Researcher: The target is a bacterial tRNA uridine(34) hydroxylase N-terminal domain-containing protein: MEKQYRVLLYYQYVPIEDPETFTAEHLAFCKELGLLGRILVSAEGLNGTVSGTIEQTDKYMQALKEDPRFASMPIKIDEADGHAFKKCTSVIGMN

The starting nanobody, numbered sequentially along its chain, is: EVQLVESGGGLVQAGGSLRLSCVASGITVIIYRMAWYRQPPGNERDWVATIFFYRIEYADSVKGRFTVSRDNAKNTLYLQMNSLEPEDTATYYCWDDDNKIWGQGTLVTVSS

Structure prediction before any mutation:
Amino acid sequence: MEKQYRVLLYYQYVPIEDPETFTAEHLAFCKELGLLGRILVSAEGLNGTVSGTIEQTDKYMQALKEDPRFASMPIKIDEADGHAFKKCTSVIGMN
Amino acid sequence: EVQLVESGGGLVQAGGSLRLSCVASGITVIIYRMAWYRQPPGNERDWVATIFFYRIEYADSVKGRFTVSRDNAKNTLYLQMNSLEPEDTATYYCWDDDNKIWGQGTLVTVSS
């Protein structure tokens, strides 16, 4: 059976000037794309674990890598049969 | 069916300001690479700005004068144009780079 989903795990310590706005835009993007998981945002960086289809995760990784703050951020990728999470949340918090 | 509808164009004097809108249907603008282009009379379409996710890039000729923004609730892209010059006279187009769809355009005329 061919895996149709991925789980992405990533983090980066980098200044985020307006983390409240960043969080809102990021959550909206992930929800519209169909990703599920948890993304922790603060002024000091980003820490996320999300799941989605191959297409959804490719587009998300493209969006992240086009930002110079995250262009070199390592993303751990695991294959999966379905979503690992029940909902998409994004929170402002500690790294 | 994807549709992009621009509005807000008109006649404005040099130094003035104008805000263009691009209302999208059939797509959700936040997840696609969206752009503004402009076509001066008798010339080719020139890139103006691109927005993808939260990242925005501008052509050198408009940096500091033009601002792209997005209203996700209205599925609408905006182009705020300040300090307008006669060289900014053009038909302005909204472009979906992922789906390769143009809007119909809105004419901006900047008089000296």

Modeller: Every structure and outcome here is a computed prediction, not a measurement.

Researcher: The first step changes the binder's Thr28 to His and Ile30 to Arg in CDR1. Thr28 hydrogen-bonds to target Glu32, and Ile30 rests against target Ala28, Phe29 and Glu32. Does this strengthen binding?

Modeller: No, predicted binding gets weaker, with no reliable pose. Arginine may suit Ile30's largely nonpolar patch poorly, but either edit could be responsible. The starting design remains our reference.

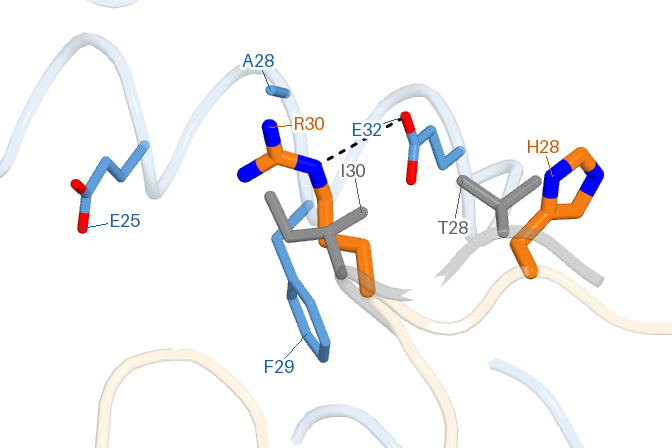
Thr28 to His and Ile30 to Arg near target Phe29 and Glu32, with old side chains gray, new ones orange and target residues blue. Throughout, dashed lines are the polar contacts of just the one model drawn; the description keeps to bonds found in a majority of the models.

Researcher: In CDR2, Phe52 lies against target Gln62, Ala63 and Glu66. Tell me whether Phe52 to Leu gains or loses affinity.

Modeller: It loses predicted affinity, and its placement is uncertain. Leucine is also hydrophobic, but probably cannot cover this helix as a broad ring does.

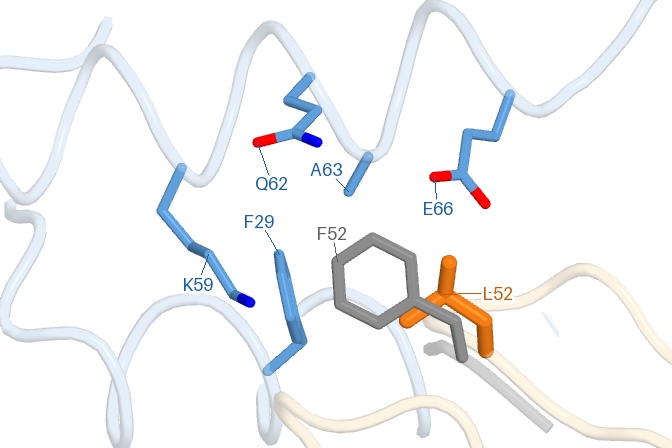
Phe52 to Leu beside target Gln62, Ala63 and Glu66.

Researcher: Arg33 in CDR1 forms a salt bridge with target Glu66. Does the nanobody bind better with Arg33 to Gly?

Modeller: No, worse in the prediction, with no convincing pose. Glycine cannot pair with the glutamate and may also loosen the loop.

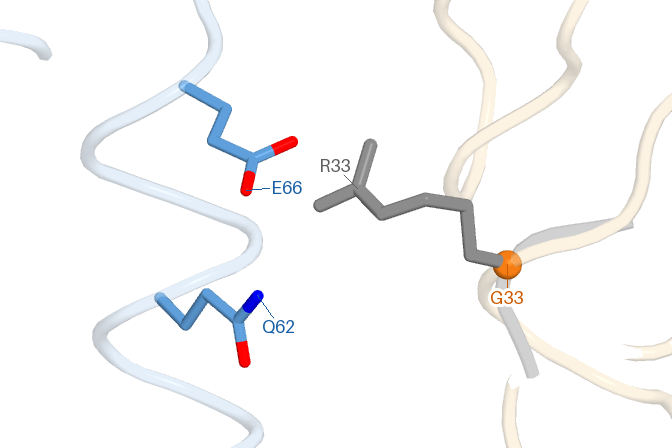
Arg33 to Gly, overlaid on the reference pose, near target Gln62 and Glu66.

Researcher: Arg55 in CDR2 hydrogen-bonds to the backbone of target Glu66 and touches that residue, Asp67 and Pro68. If the reference acquires Arg55 to Lys, which way would binding move?

Modeller: Probably nowhere; the prediction stays flat. Lysine only grazes Glu66, so arginine's extra contacts seem dispensable, at least with the charge retained. The reference keeps Arg55.

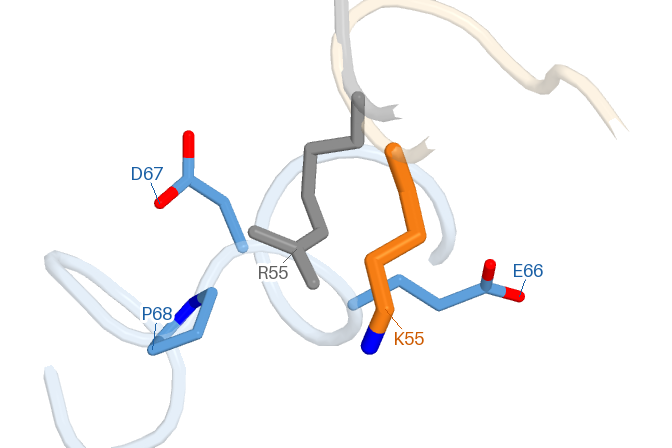
Arg55 to Lys beside target Glu66, Asp67 and Pro68.

Researcher: Neighbouring Tyr54 touches target Phe22 and hydrogen-bonds to target Asp67. Weaker or stronger: the binder with Tyr54 to Gln and Arg55 to Ile?

Modeller: Weaker, as predicted, and without a dependable pose. An aromatic ring and a positive charge disappear together, so their effects cannot be separated.

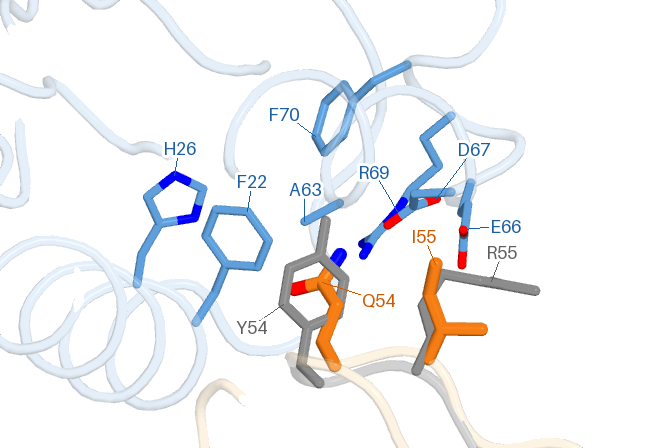
Tyr54 to Gln and Arg55 to Ile, overlaid on the reference pose, near target Phe22, Glu66 and Asp67.

Researcher: Asp98 in CDR3 makes a salt bridge with target Lys59. Does Asp98 to Leu strengthen the hold?

Modeller: No, modelled binding weakens, and no clear pose emerges. The likely cost is the lost charge pair, which leucine cannot replace.

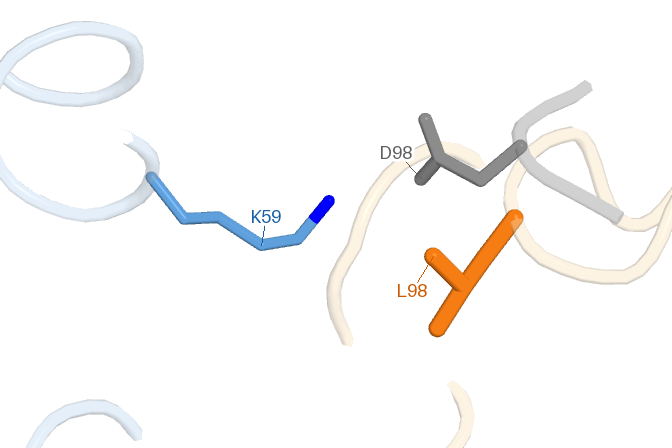
Asp98 to Leu, overlaid on the reference pose, near target Lys59.

Researcher: Phe53 in CDR2 sits against target His26, Phe29 and Ala63. Does Phe53 to Asp gain or lose affinity?

Modeller: It is predicted to lose affinity, with no trustworthy placement. This mostly nonpolar surface probably accommodates a negative charge poorly.

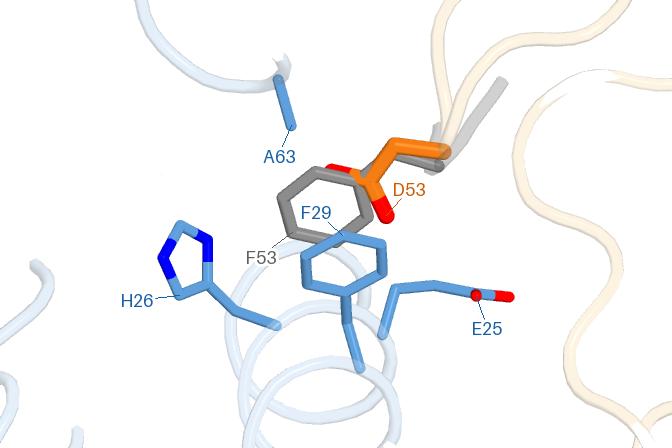
Phe53 to Asp, overlaid on the reference pose, near target His26, Phe29 and Ala63.

Researcher: Ile31 in CDR1 touches target Phe29, Glu32 and Leu33, with a backbone hydrogen bond to target Lys59. Tyr54 still contacts target Phe22 and Asp67. Is binding better with Ile31 to Leu and Tyr54 to Asp?

Modeller: No, it is computed to be worse, and the pose is unresolved. The new aspartate could repel Asp67, though leucine's different branching may also matter.

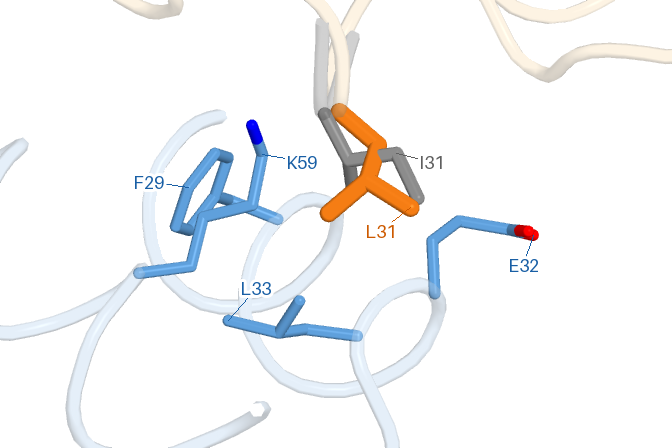
Ile31 to Leu, overlaid on the reference pose, near target Phe29, Glu32 and Leu33.

Researcher: Take Phe53, on target His26, Phe29 and Ala63, and Tyr54, on target Phe22 and Asp67. Where would binding move with Phe53 to Gly and Tyr54 to Phe?

Modeller: Upward, the prediction says, and this pair becomes the reference. Gly53 only brushes Phe29 and Ala63. Phe54 nestles among target Phe22, His26, Phe29, Tyr60, Ala63 and Leu64, with a backbone hydrogen bond to target Arg69. Removing one ring plausibly lets its neighbour settle between the helices, but this step cannot divide the credit.

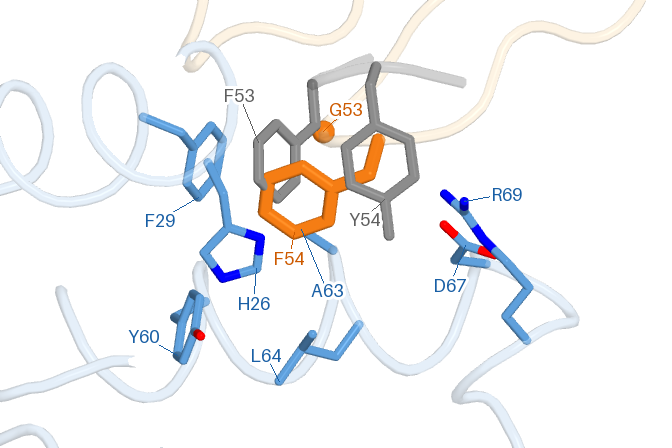
Phe53 to Gly and Tyr54 to Phe among target His26, Phe29, Tyr60, Ala63 and Leu64.

Researcher: Tyr32 in CDR1 has no steady target contact. Weaker or stronger: the binder with Tyr32 to Asn?

Modeller: Much stronger in the prediction, so Asn32 joins the reference. It hydrogen-bonds to target Lys59, whose amine suits an amide oxygen. Binder Asn72 replaces Thr28 in hydrogen-bonding to target Glu32, and binder Arg70 loses its salt bridge to target Glu25. The gain may reflect both the new bond and a resettled interface.

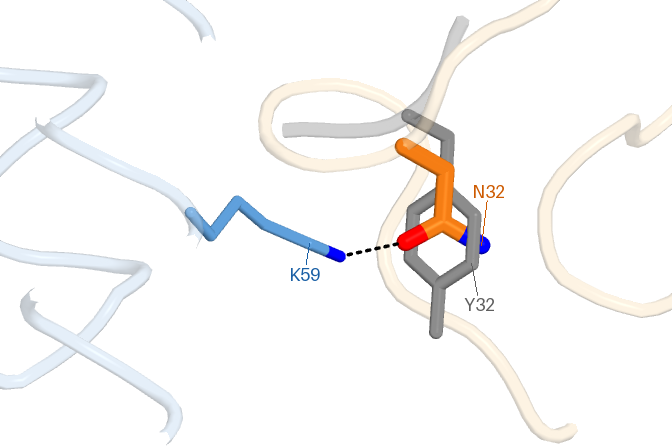
Tyr32 to Asn beside target Lys59.

Researcher: Phe54 now contacts target His26, Phe29, Tyr60, Ala63 and Leu64. Does Phe54 to Thr strengthen binding?

Modeller: No, predicted binding gets far weaker, with no credible pose. Threonine is probably too small and polar to fill that pocket.

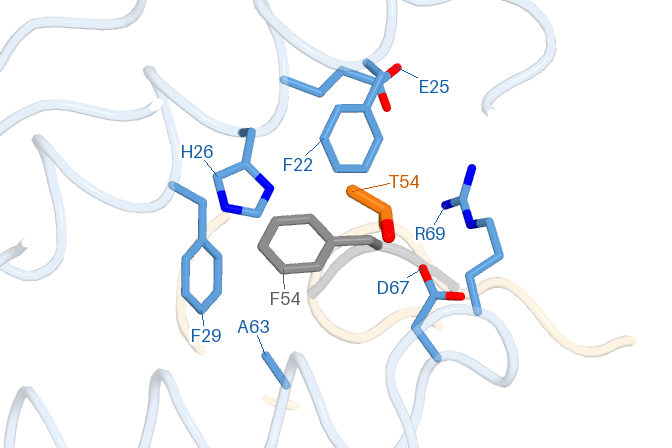
Phe54 to Thr, overlaid on the reference pose, near target His26, Phe29 and Ala63.

Researcher: Glu57 in CDR2 makes no lasting contact with the target. Does Glu57 to Thr gain or lose affinity?

Modeller: Neither; predicted affinity is about unchanged. Thr57 makes no stable contact either, which may explain the tolerance. Binder Arg55 regains its bond to the backbone of target Glu66, while Asn72 loses its bond to target Glu32. Glu57 stays.

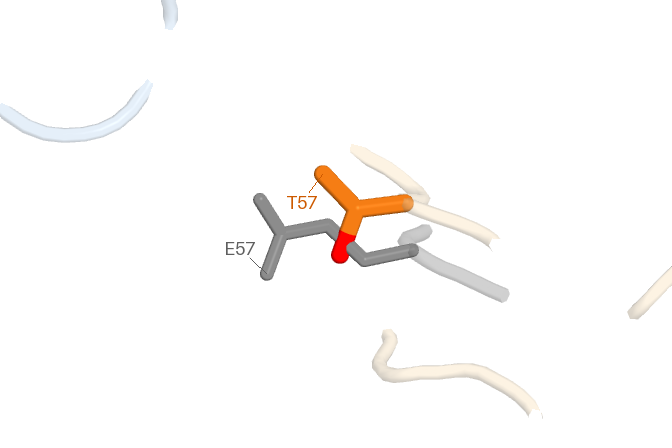
Glu57 to Thr, with no target residue close enough to draw.

Researcher: In the reference, Arg55 rests on target Pro68 and Asp98 pairs with target Lys59. Is binding better with Arg55 to Val and Asp98 to Trp?

Modeller: No, it is predicted to be worse. Val55 touches target Asp67 and Trp98 target Gln62. Binder Phe52 picks up target Phe29, but loses Lys59, as does the Ile31 backbone. Breaking the salt bridge is a plausible cause, given the Asp98 to Leu result, though valine may contribute.

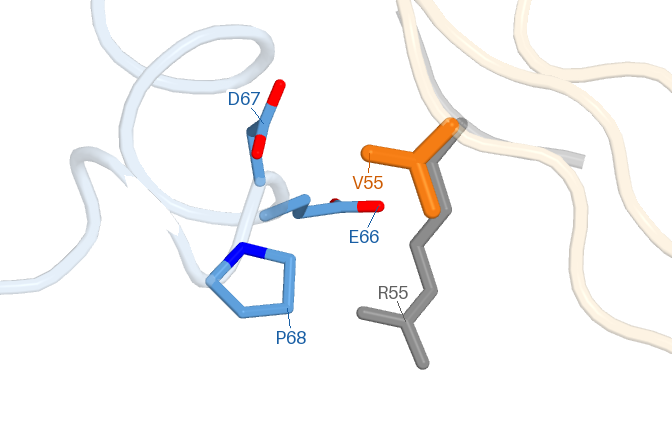
Arg55 to Val near target Glu66, Asp67 and Pro68.

Researcher: Ile56 in CDR2 has no consistent target contact. If the reference acquires Ile56 to Ala, which way would binding move?

Modeller: Upward, most likely, by the prediction, and Ala56 enters the reference. It has no steady contact either, so contacts do not explain the gain.

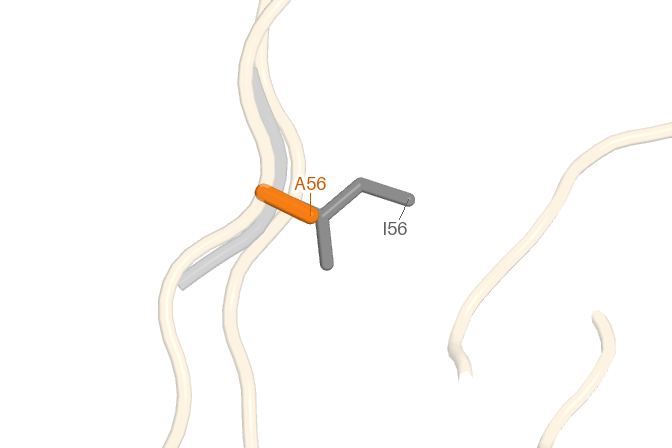
Ile56 to Ala, with no target residue near enough to show.

Researcher: Phe54 still sits among target His26, Phe29, Tyr60, Ala63 and Leu64. Weaker or stronger: the binder with Phe54 to Tyr?

Modeller: Far weaker, as modelled. Tyrosine touches target Phe22, His26 and Phe29 but loses Tyr60, Ala63 and Leu64. Its hydroxyl probably keeps the ring from seating in the nonpolar pocket, so phenylalanine itself matters in this background.

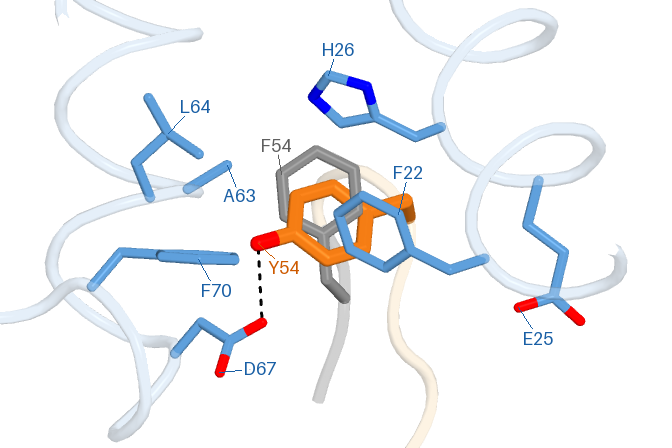
Phe54 to Tyr near target Phe22, His26, Ala63 and Leu64.

Researcher: Phe52 now spans target Lys59, Gln62, Ala63 and Glu66. Does Phe52 to Leu strengthen binding in this reference?

Modeller: No, predicted binding gets much weaker, with no reliable pose. The ring's breadth appears necessary in both backgrounds.

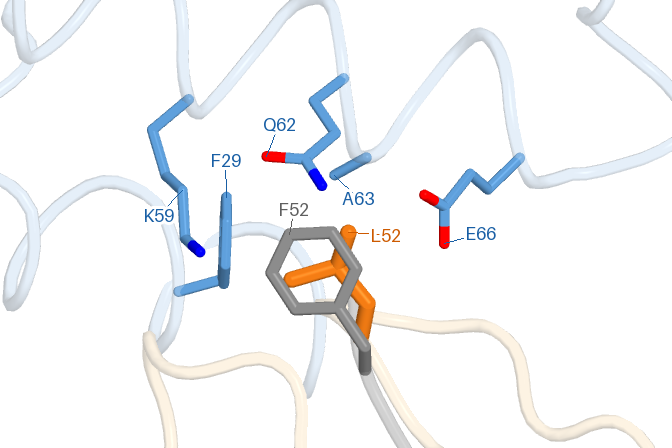
Phe52 to Leu beside target Lys59, Gln62, Ala63 and Glu66.

Researcher: Which design is best overall?

Modeller: The one carrying Tyr32 to Asn, Phe53 to Gly, Tyr54 to Phe and Ile56 to Ala. It is predicted to bind far better than the start, with a confidently modelled interface: EVQLVESGGGLVQAGGSLRLSCVASGITVIINRMAWYRQPPGNERDWVATIFGFRAEYADSVKGRFTVSRDNAKNTLYLQMNSLEPEDTATYYCWDDDNKIWGQGTLVTVSS

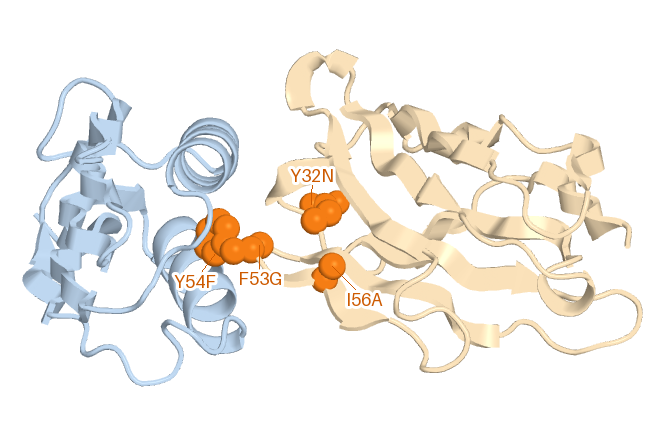
The final complex, with the target pale blue, the binder pale orange and side chains that differ from the start as orange spheres.

Researcher: What does this target want from a binder?

Modeller: The predictions favor two phenylalanines in CDR2: Phe54 in the pocket lined by target His26, Phe29, Tyr60, Ala63 and Leu64, and Phe52 along the helix from target Lys59 to Glu66. Small residues at binder positions 53 and 56 accompany them. Ile30 and Ile31 cover the patch around target Phe29, though neither is tested alone.

Around that core, they favor complementary charges: binder Arg33 with target Glu66, and binder Asp98 with target Lys59. The final model also has the untested framework contacts of Arg70 with target Glu25 and Asn72 with target Glu32. Asn is preferred to Tyr at binder position 32, although its bond to Lys59 is not among the final contacts.

Lys at binder position 55 and Thr at 57 appear tolerated. The predictions argue against Leu at 52, Asp at 53, a hydroxyl-bearing side chain in the pocket at 54, and removing the charge at 33 or 98.